# Nanobody substitutions against the head decoration protein

The target is a head decoration protein, possibly a single domain of it.

Target sequence: MPVRTFVLSQGLVRAVWPAKLADETVDYAVDWTARLAAGDAIGASTFELPKGLVSPKASNTDKVATVWISGGAAGQAYEIVNRVTTAKGAELAQAIRLRVKTR

Starting nanobody: QVQLVETGGGLVQPGGSLRLSCAASGFTISDYMMGWARQVPGKGLEWVSRISKSGITFYQDSVKGRFTISRDNAKSTVYLQMNSLKPEDTAVYYCAKFDFENGKLRTLWGQGTQVTVSS

Structure prediction before any mutation:
């Protein structure tokens, strides 16, 4: 199982990724399988990052959206939004919380 | 430069078949969901078919069972095989590349190819 993957459920769940250090650049993911209709797939994905965070890279498979994140200030919490469109035409979004920690 | 060029349209009788091709350049098509949409005269664009990165196919109900989308990633080409054509299939058909720009869905379209189904 990918270490920094948040697996969505059909119910409302607060989404939180494991914290990162300010000087790390690490990958995070959202597994959309449970929120996609049967037989559907991610068509396109983007991640909206707040000020202080930057992403050098993002990608997706049919079910999982991934983003690499760098930056952030130690002690701060951030909200990232993953927006996807699906092959069947749905437009979905999920907010995920990320805390930047001290060593 | 990113381009999509459709070919294979034409005039066909009801019940006939056509195969549309979409030649892509300037990007790697295996990185994207690709698809077909059509512009029926006097109406807006409507989607027809999509194919995911892994090759899973999706169809509008009105064409399911008659149309087949496929892709050849090595040739950078997407196809739409259209069988049992009906007059209501008359439209300009566009190839589509699905992406995001500035947080919003951005679909790149080709120039289109005319399909006319008439006796």
């Amino acid at each position: 199982m990918p270490v920094r993957t948040f697996v969505l459920s059909q119910g409302l769940v607060r989404a939180v990724w494991p914290a990162k250090l300010a000087d790390e650049t690490v990958d995070y993911a959202v597994d959309w399988t449970a929120r996609l209709a049967a037989g559907d797939a991610i068509g396109a994905s983007t991640f909206e990052l707040p000020k202080g965070l930057v992403s050098p890279k993002a990608s997706n498979t049919d079910k999982v959206a991934t983003v690499w994140i760098s930056g952030g200030a130690a002690g701060q919490a951030y909200e990232i939004v993953n927006r996807v469109t699906t092959a069947k035409g749905a437009e979905l979004a999920q907010a995920i919380r990320l805390r930047v920690k001290t060593r | 430069q990113v381009q999509l060029v459709e070919t294979g349209g034409g005039l066909v009788q009801p019940g006939g078949s056509l195969r549309l091709s979409c030649a892509a350049s300037g990007f790697t098509i295996s990185d994207y969901m690709m698809g077909w949409a059509r512009q029926v005269p006097g109406k807006g664009l409507e989607w027809v078919s999509r194919i995911s990165k892994s090759g899973i196919t999706f169809y509008q109900d009105s064409v399911k069972g008659r149309f087949t989308i496929s892709r050849d990633n090595a040739k950078s080409t997407v196809y739409l095989q259209m069988n049992s054509l009906k007059p209501e299939d008359t439209a300009v058909y566009y190839c589509a590349k699905f992406d995001f720009e500035n947080g919003k869905l951005r679909t790149l379209w080709g120039q289109g190819t005319q399909v006319t189904v008439s006796s």

The target site comprises strand residues G43–T46, E48, N60, R83–T86, G89 and E91, with loop residues A41, I42, D62, A87 and K88. Numbering is sequential along each chain, not by an antibody scheme.

All structures and outcomes here are computed, and no binding was measured. Each candidate is built from, and compared with, the best design so far, called the reference. The first reference is the starting nanobody, which has no reliable placement on the target.

## R50→L

The predicted binding call for R50→L, in the binder's CDR2, is a loss. Leucine replaces a long, positive side chain with a shorter hydrophobic one. Neither design docks reliably, so contacts cannot explain the result.

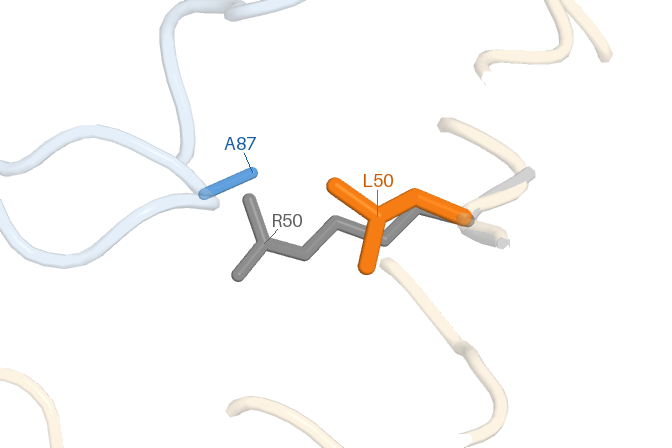
R50→L near target A87, with the old binder laid onto the new pose, the old side chain gray, the new one orange and the target blue. Each close-up shows one of several predicted models, with close polar atoms joined by dashes; only those that persist from model to model count as bonds in the text.

## S52→R

If S52→R is made in CDR2, binding is predicted to be poorer. A small hydroxyl side chain gives way to a large, charged one, and the binder's placement stays uncertain.

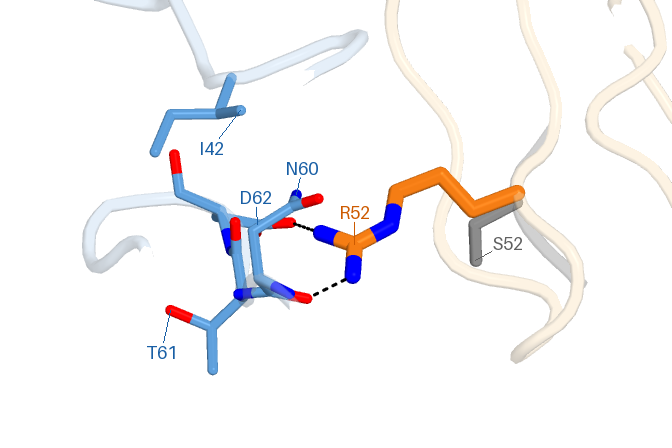
S52→R near target I42 and N60–D62, with the old binder laid onto the new pose.

## M33→G

M33→G, in CDR1, appears detrimental to modelled binding. Glycine removes a hydrophobic side chain and loosens the backbone, but there is no dependable pose to show which effect matters.

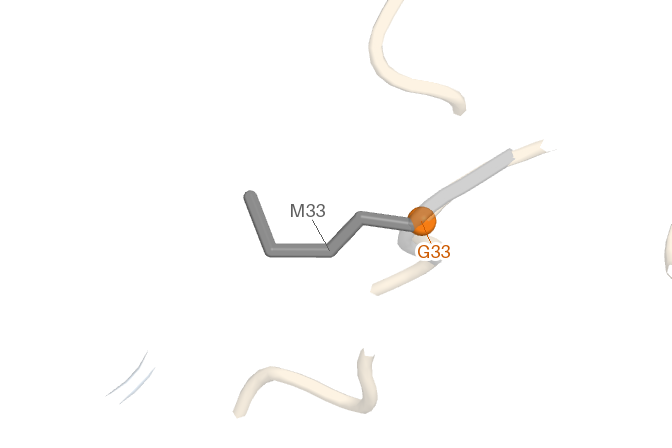
M33→G, with the old binder overlaid on the new pose and no target residue close enough to draw.

## R50→Q

The predicted interaction of the R50→Q candidate loses strength against the reference. Glutamine keeps this CDR2 position polar but removes its charge, and docking remains unresolved.

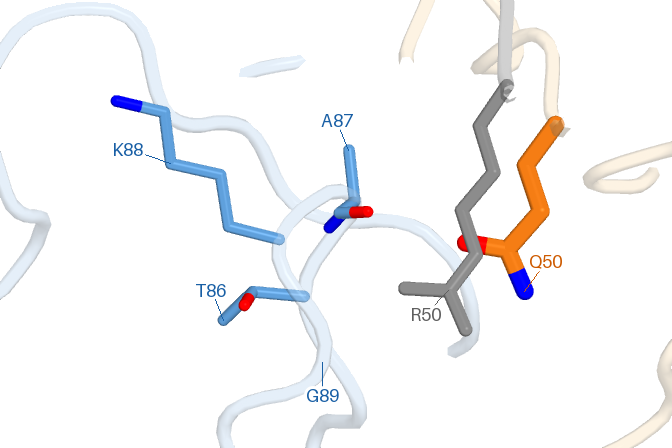
R50→Q beside target T86–G89.

## R50→G and F100→W

For R50→G in CDR2 with F100→W in CDR3, the computed binding call is unfavorable. One side chain disappears while the other grows. No clear pose emerges, and neither substitution can be blamed alone.

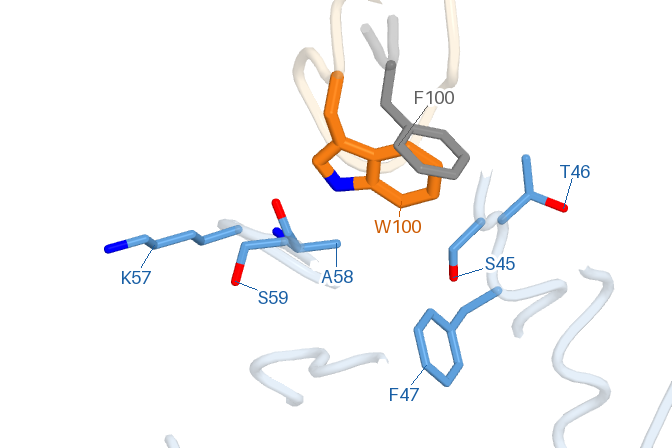
F100→W near target S45–F47 and K57–S59, with the old binder overlaid on the new pose.

## M33→A

Relative to the reference, M33→A makes the nanobody a poorer predicted binder, again without a settled pose. Alanine lacks glycine's flexibility, so their shared loss suggests that the methionine side chain itself matters.

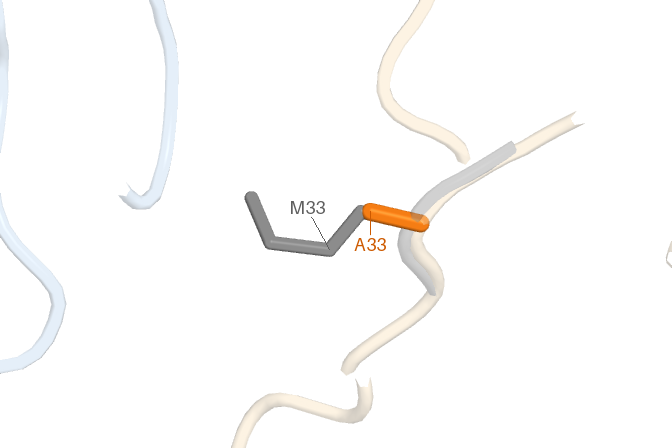
M33→A, with the old binder laid onto the new pose and no target residue within drawing range.

## R50→K

The predicted binding call for R50→K is a gain. The binder now takes a credible pose, in which K50 rests against target A87 and hydrogen bonds to its backbone.

Lysine keeps the positive charge that leucine, glutamine and glycine lack. Arginine is also positive, so shape probably matters too: a compact amine may reach this loop's backbone more easily than a broad guanidinium group. R50→K is carried forward.

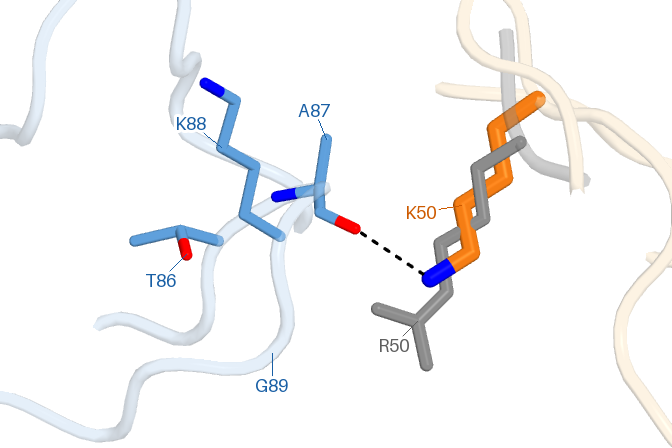
R50→K beside target T86–G89.

## S52→F

If S52→F is made, binding is expected to be much poorer. In the reference, S52 hydrogen bonds to target D62. Phenylalanine cannot make that bond and may crowd the acidic loop, and the defined pose is lost.

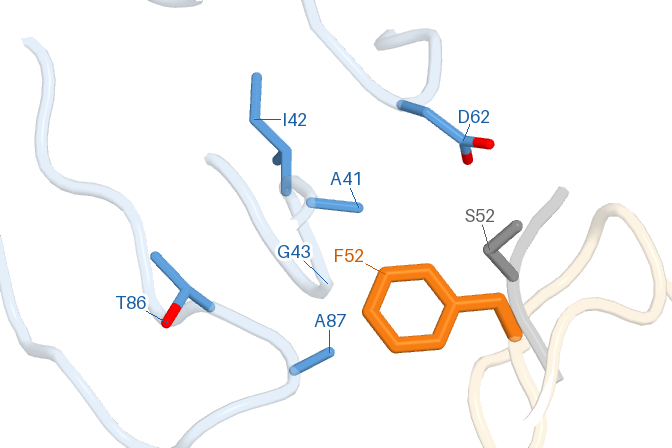
S52→F among target A41–G43, D62, T86 and A87.

## S52→F and L105→P

S52→F with L105→P appears detrimental to predicted binding. The reference has the S52 bond to target D62, while L105 in CDR3 grazes target A44 and T85. The candidate has no trustworthy placement, so contacts do not explain why it loses less than S52→F alone.

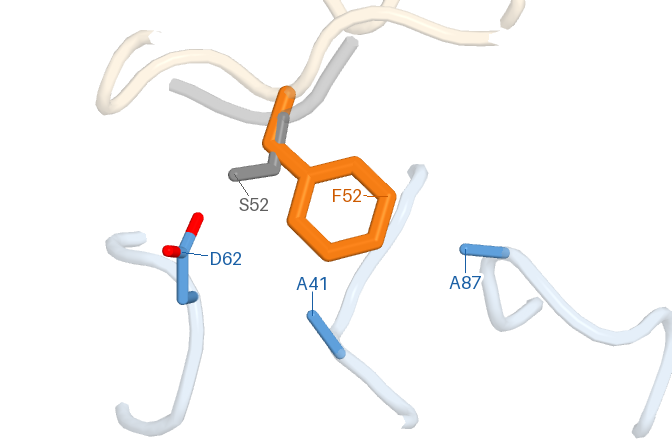
S52→F, from the paired substitution, near target A41, D62 and A87.

## M33→S

The modelled interaction of the M33→S candidate loses considerable strength against the reference. M33 lies against target G43 and A87, small residues that leave room for a long nonpolar side chain. Serine is probably too short and polar to cover them, and docking becomes uncertain.

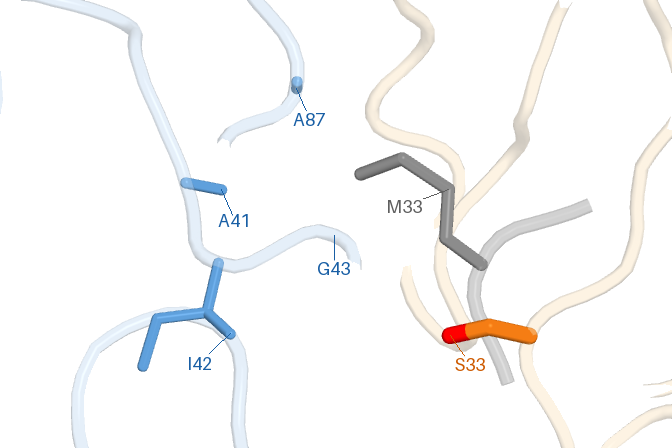
M33→S near target A41–G43 and A87.

## M33→H

For M33→H, the computed binding call is strongly unfavorable. Histidine is closer to methionine in size, yet the pose is again unreliable. A rigid, polar ring probably cannot follow the surface of target G43 and A87 as a flexible chain does.

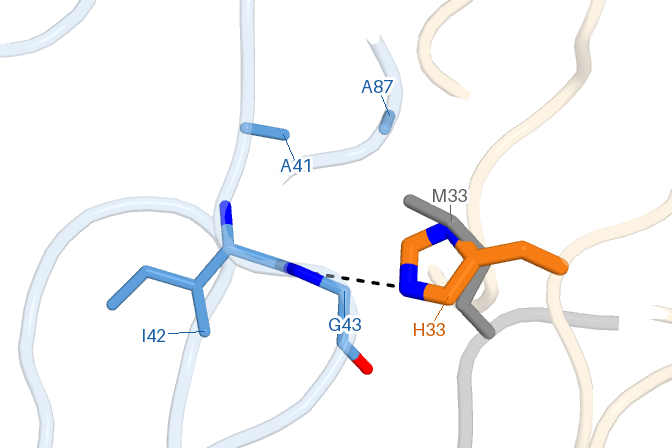
M33→H near target A41–G43 and A87.

## F100→Y

Relative to the reference, F100→Y makes the nanobody a better predicted binder. F100 in CDR3 lies across target A44, S45 and T46. Tyrosine keeps that packing and also reaches target R83. Its hydroxyl plausibly extends the ring toward a more polar part of the site without disturbing the fit. F100→Y joins K50 in the reference.

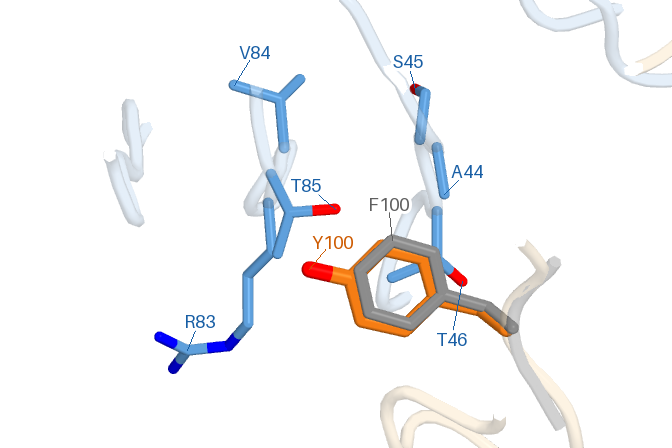
F100→Y against target A44–T46 and R83–T85.

## I56→Y

The predicted binding call for I56→Y, in CDR2, is a loss. Isoleucine makes glancing contact with target G39 and D62, whereas tyrosine only brushes D62. So small a contact change does not clearly explain the result.

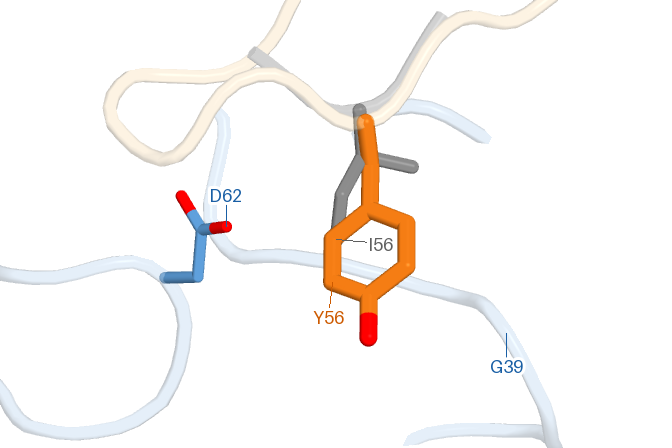
I56→Y near target G39 and D62.

## M33→Y

If M33→Y is made, binding is predicted to be far poorer. Methionine's packing against target G43 and A87 gives way to an unsettled pose. Both smaller side chains and rings lose here, suggesting a need for slender, nonpolar reach.

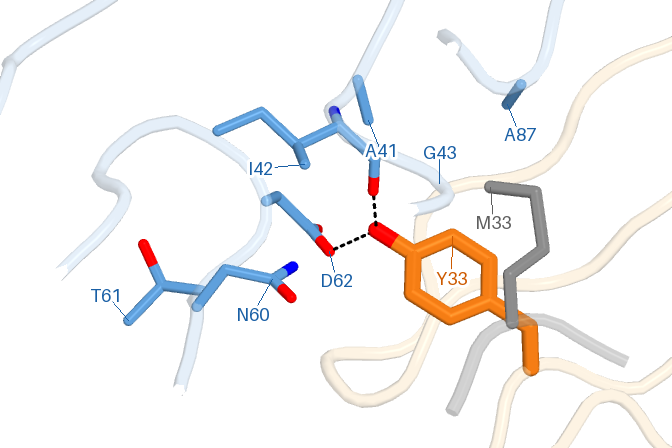
M33→Y among target A41–G43, N60–D62 and A87.

## K53→D

K53→D, in CDR2, appears highly detrimental to modelled binding. K53 leans on target N60 and hydrogen bonds to its side chain and backbone, whereas the candidate cannot be placed reliably. Aspartate is shorter, cannot donate those bonds and may be repelled by target D62.

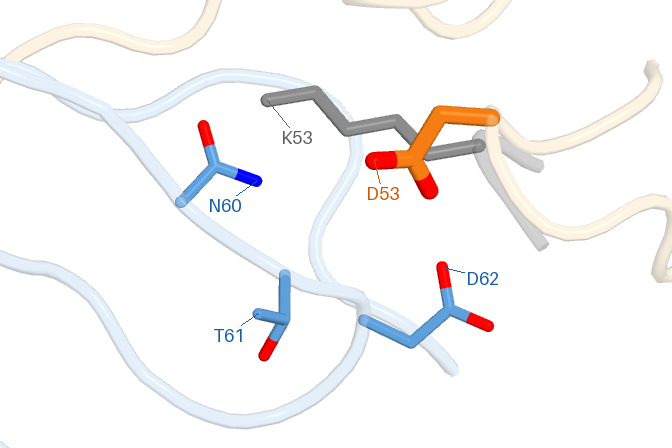
K53→D near target N60–D62, with the variant laid onto the earlier pose.

## S52→T and F98→I

The predicted interaction of the candidate with S52→T and F98→I gains strength over the reference. Threonine adds a methyl group while keeping the hydrogen bond to target D62. In CDR3, F98 skims target G43 and A44, and I98 instead skims A44 and T85.

Elsewhere, binder Y100 gains a hydrogen bond to the backbone of target V84 and packing against target T85, while binder K53 loses its bond to the backbone of target N60. The pair may let CDR3 settle closer to the strands, though neither substitution can be credited alone. Both are carried forward.

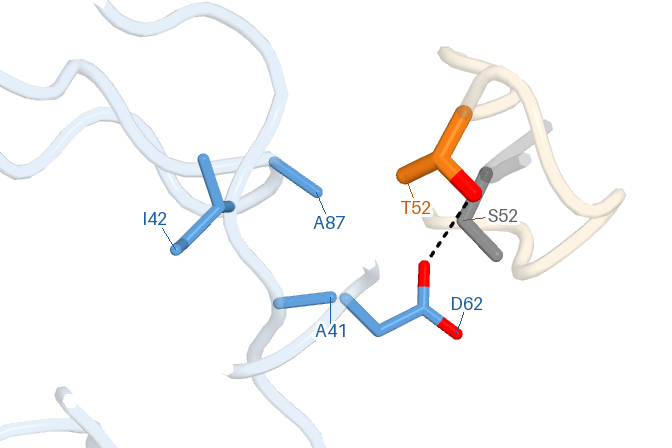
S52→T near target A41, I42, D62 and A87.

## T52→H and Y100→W

For T52→H with Y100→W, the computed binding call is strongly unfavorable. In the reference, T52 bonds to target D62, and Y100 spans target A44–T46 and R83–T85, bonding to the backbone of V84 and T85. The candidate has no dependable pose. Each substitution removes a bonding hydroxyl and adds bulk, so either could be responsible.

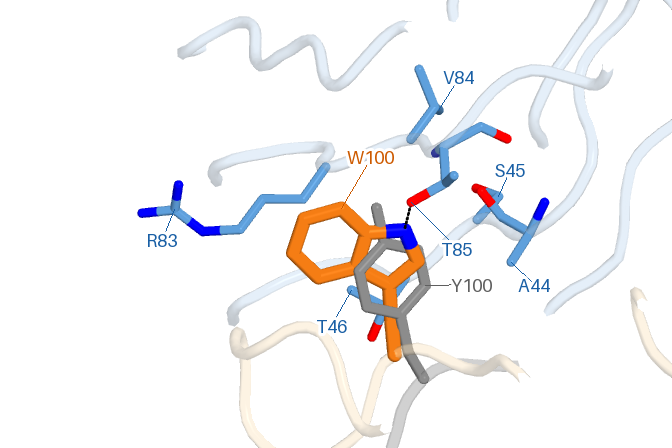
Y100→W beside target A44–T46 and R83–T85.

## L105→F

Relative to the reference, L105→F makes the nanobody a much poorer predicted binder. Leucine rests on target T85, while phenylalanine spreads over target A44, T46 and R83–T85. Binder Y100, however, loses its packing against target A44 and S45 and its bond to the V84 backbone. The new ring seems to compete with Y100 for the same surface, gaining contacts at the cost of more useful ones.

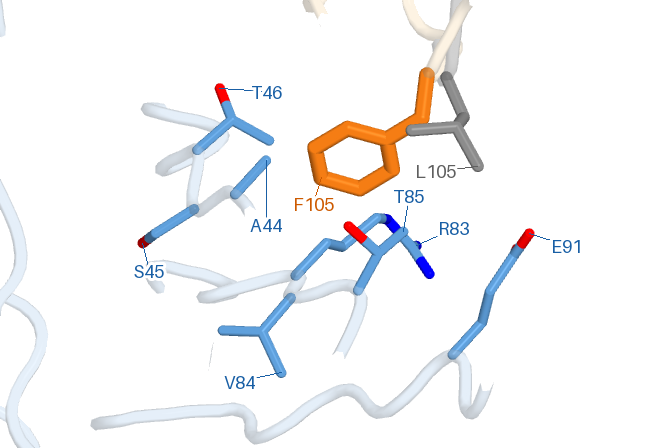
L105→F against target A44–T46, R83–T85 and E91.

## M33→H and I56→N

The predicted binding call for M33→H with I56→N is a large loss. In the reference, M33 covers target G43 and A87, and I56 just reaches target D62. The candidate does not dock convincingly. M33→H alone causes a large loss on an earlier reference and may suffice here, leaving the effect of I56→N unknown.

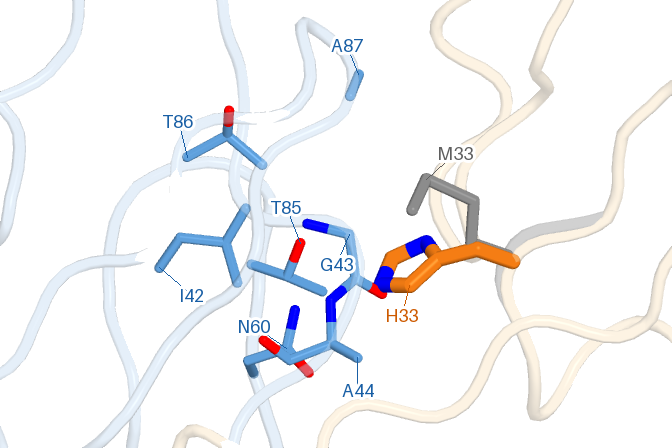
M33→H near target I42–A44, N60 and T85–A87, with the variant laid onto the earlier pose.

## The final design and what the target favors

The best design carries R50→K, S52→T, F98→I and F100→Y. It is predicted to bind far better than the start, with moderate confidence in its interface.

Final sequence: QVQLVETGGGLVQPGGSLRLSCAASGFTISDYMMGWARQVPGKGLEWVSKITKSGITFYQDSVKGRFTISRDNAKSTVYLQMNSLKPEDTAVYYCAKIDYENGKLRTLWGQGTQVTVSS

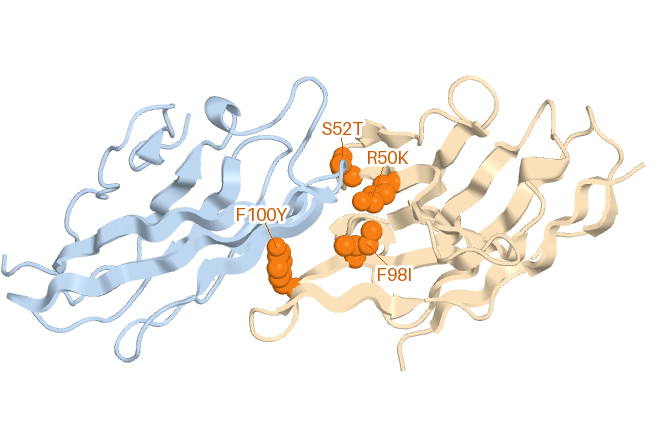
The final complex, with the target pale blue, the binder pale orange and the side chains that differ from the start as orange spheres.

On the target's strands, the predictions favor tyrosine at binder position 100, its ring across target A44–T46 and R83–T85, with hydrogen bonds to the backbone of V84 and T85. Its neighbors do best leaving it room: leucine at 105 and isoleucine at 98, the latter supported only together with T52.

Around the target's loops, they favor hydrogen bond donors in CDR2: K50 for the backbone of target A87, K53 for target N60, and small hydroxyl residues at 52 and 54 for target D62. Binder M33 supplies flexible, nonpolar cover for target G43 and A87, and binder F58 lies against target A87 and K88. The roles of S54 and F58 rest on modelled contacts alone, since neither is varied.

The predictions argue against shortening M33 or giving it a ring, neutral residues or arginine at 50, bulk at 52, aspartate at 53, tyrosine at 56 and phenylalanine at 105. Tryptophan at 100 appears only in losing pairs, so it is unpromising but not ruled out.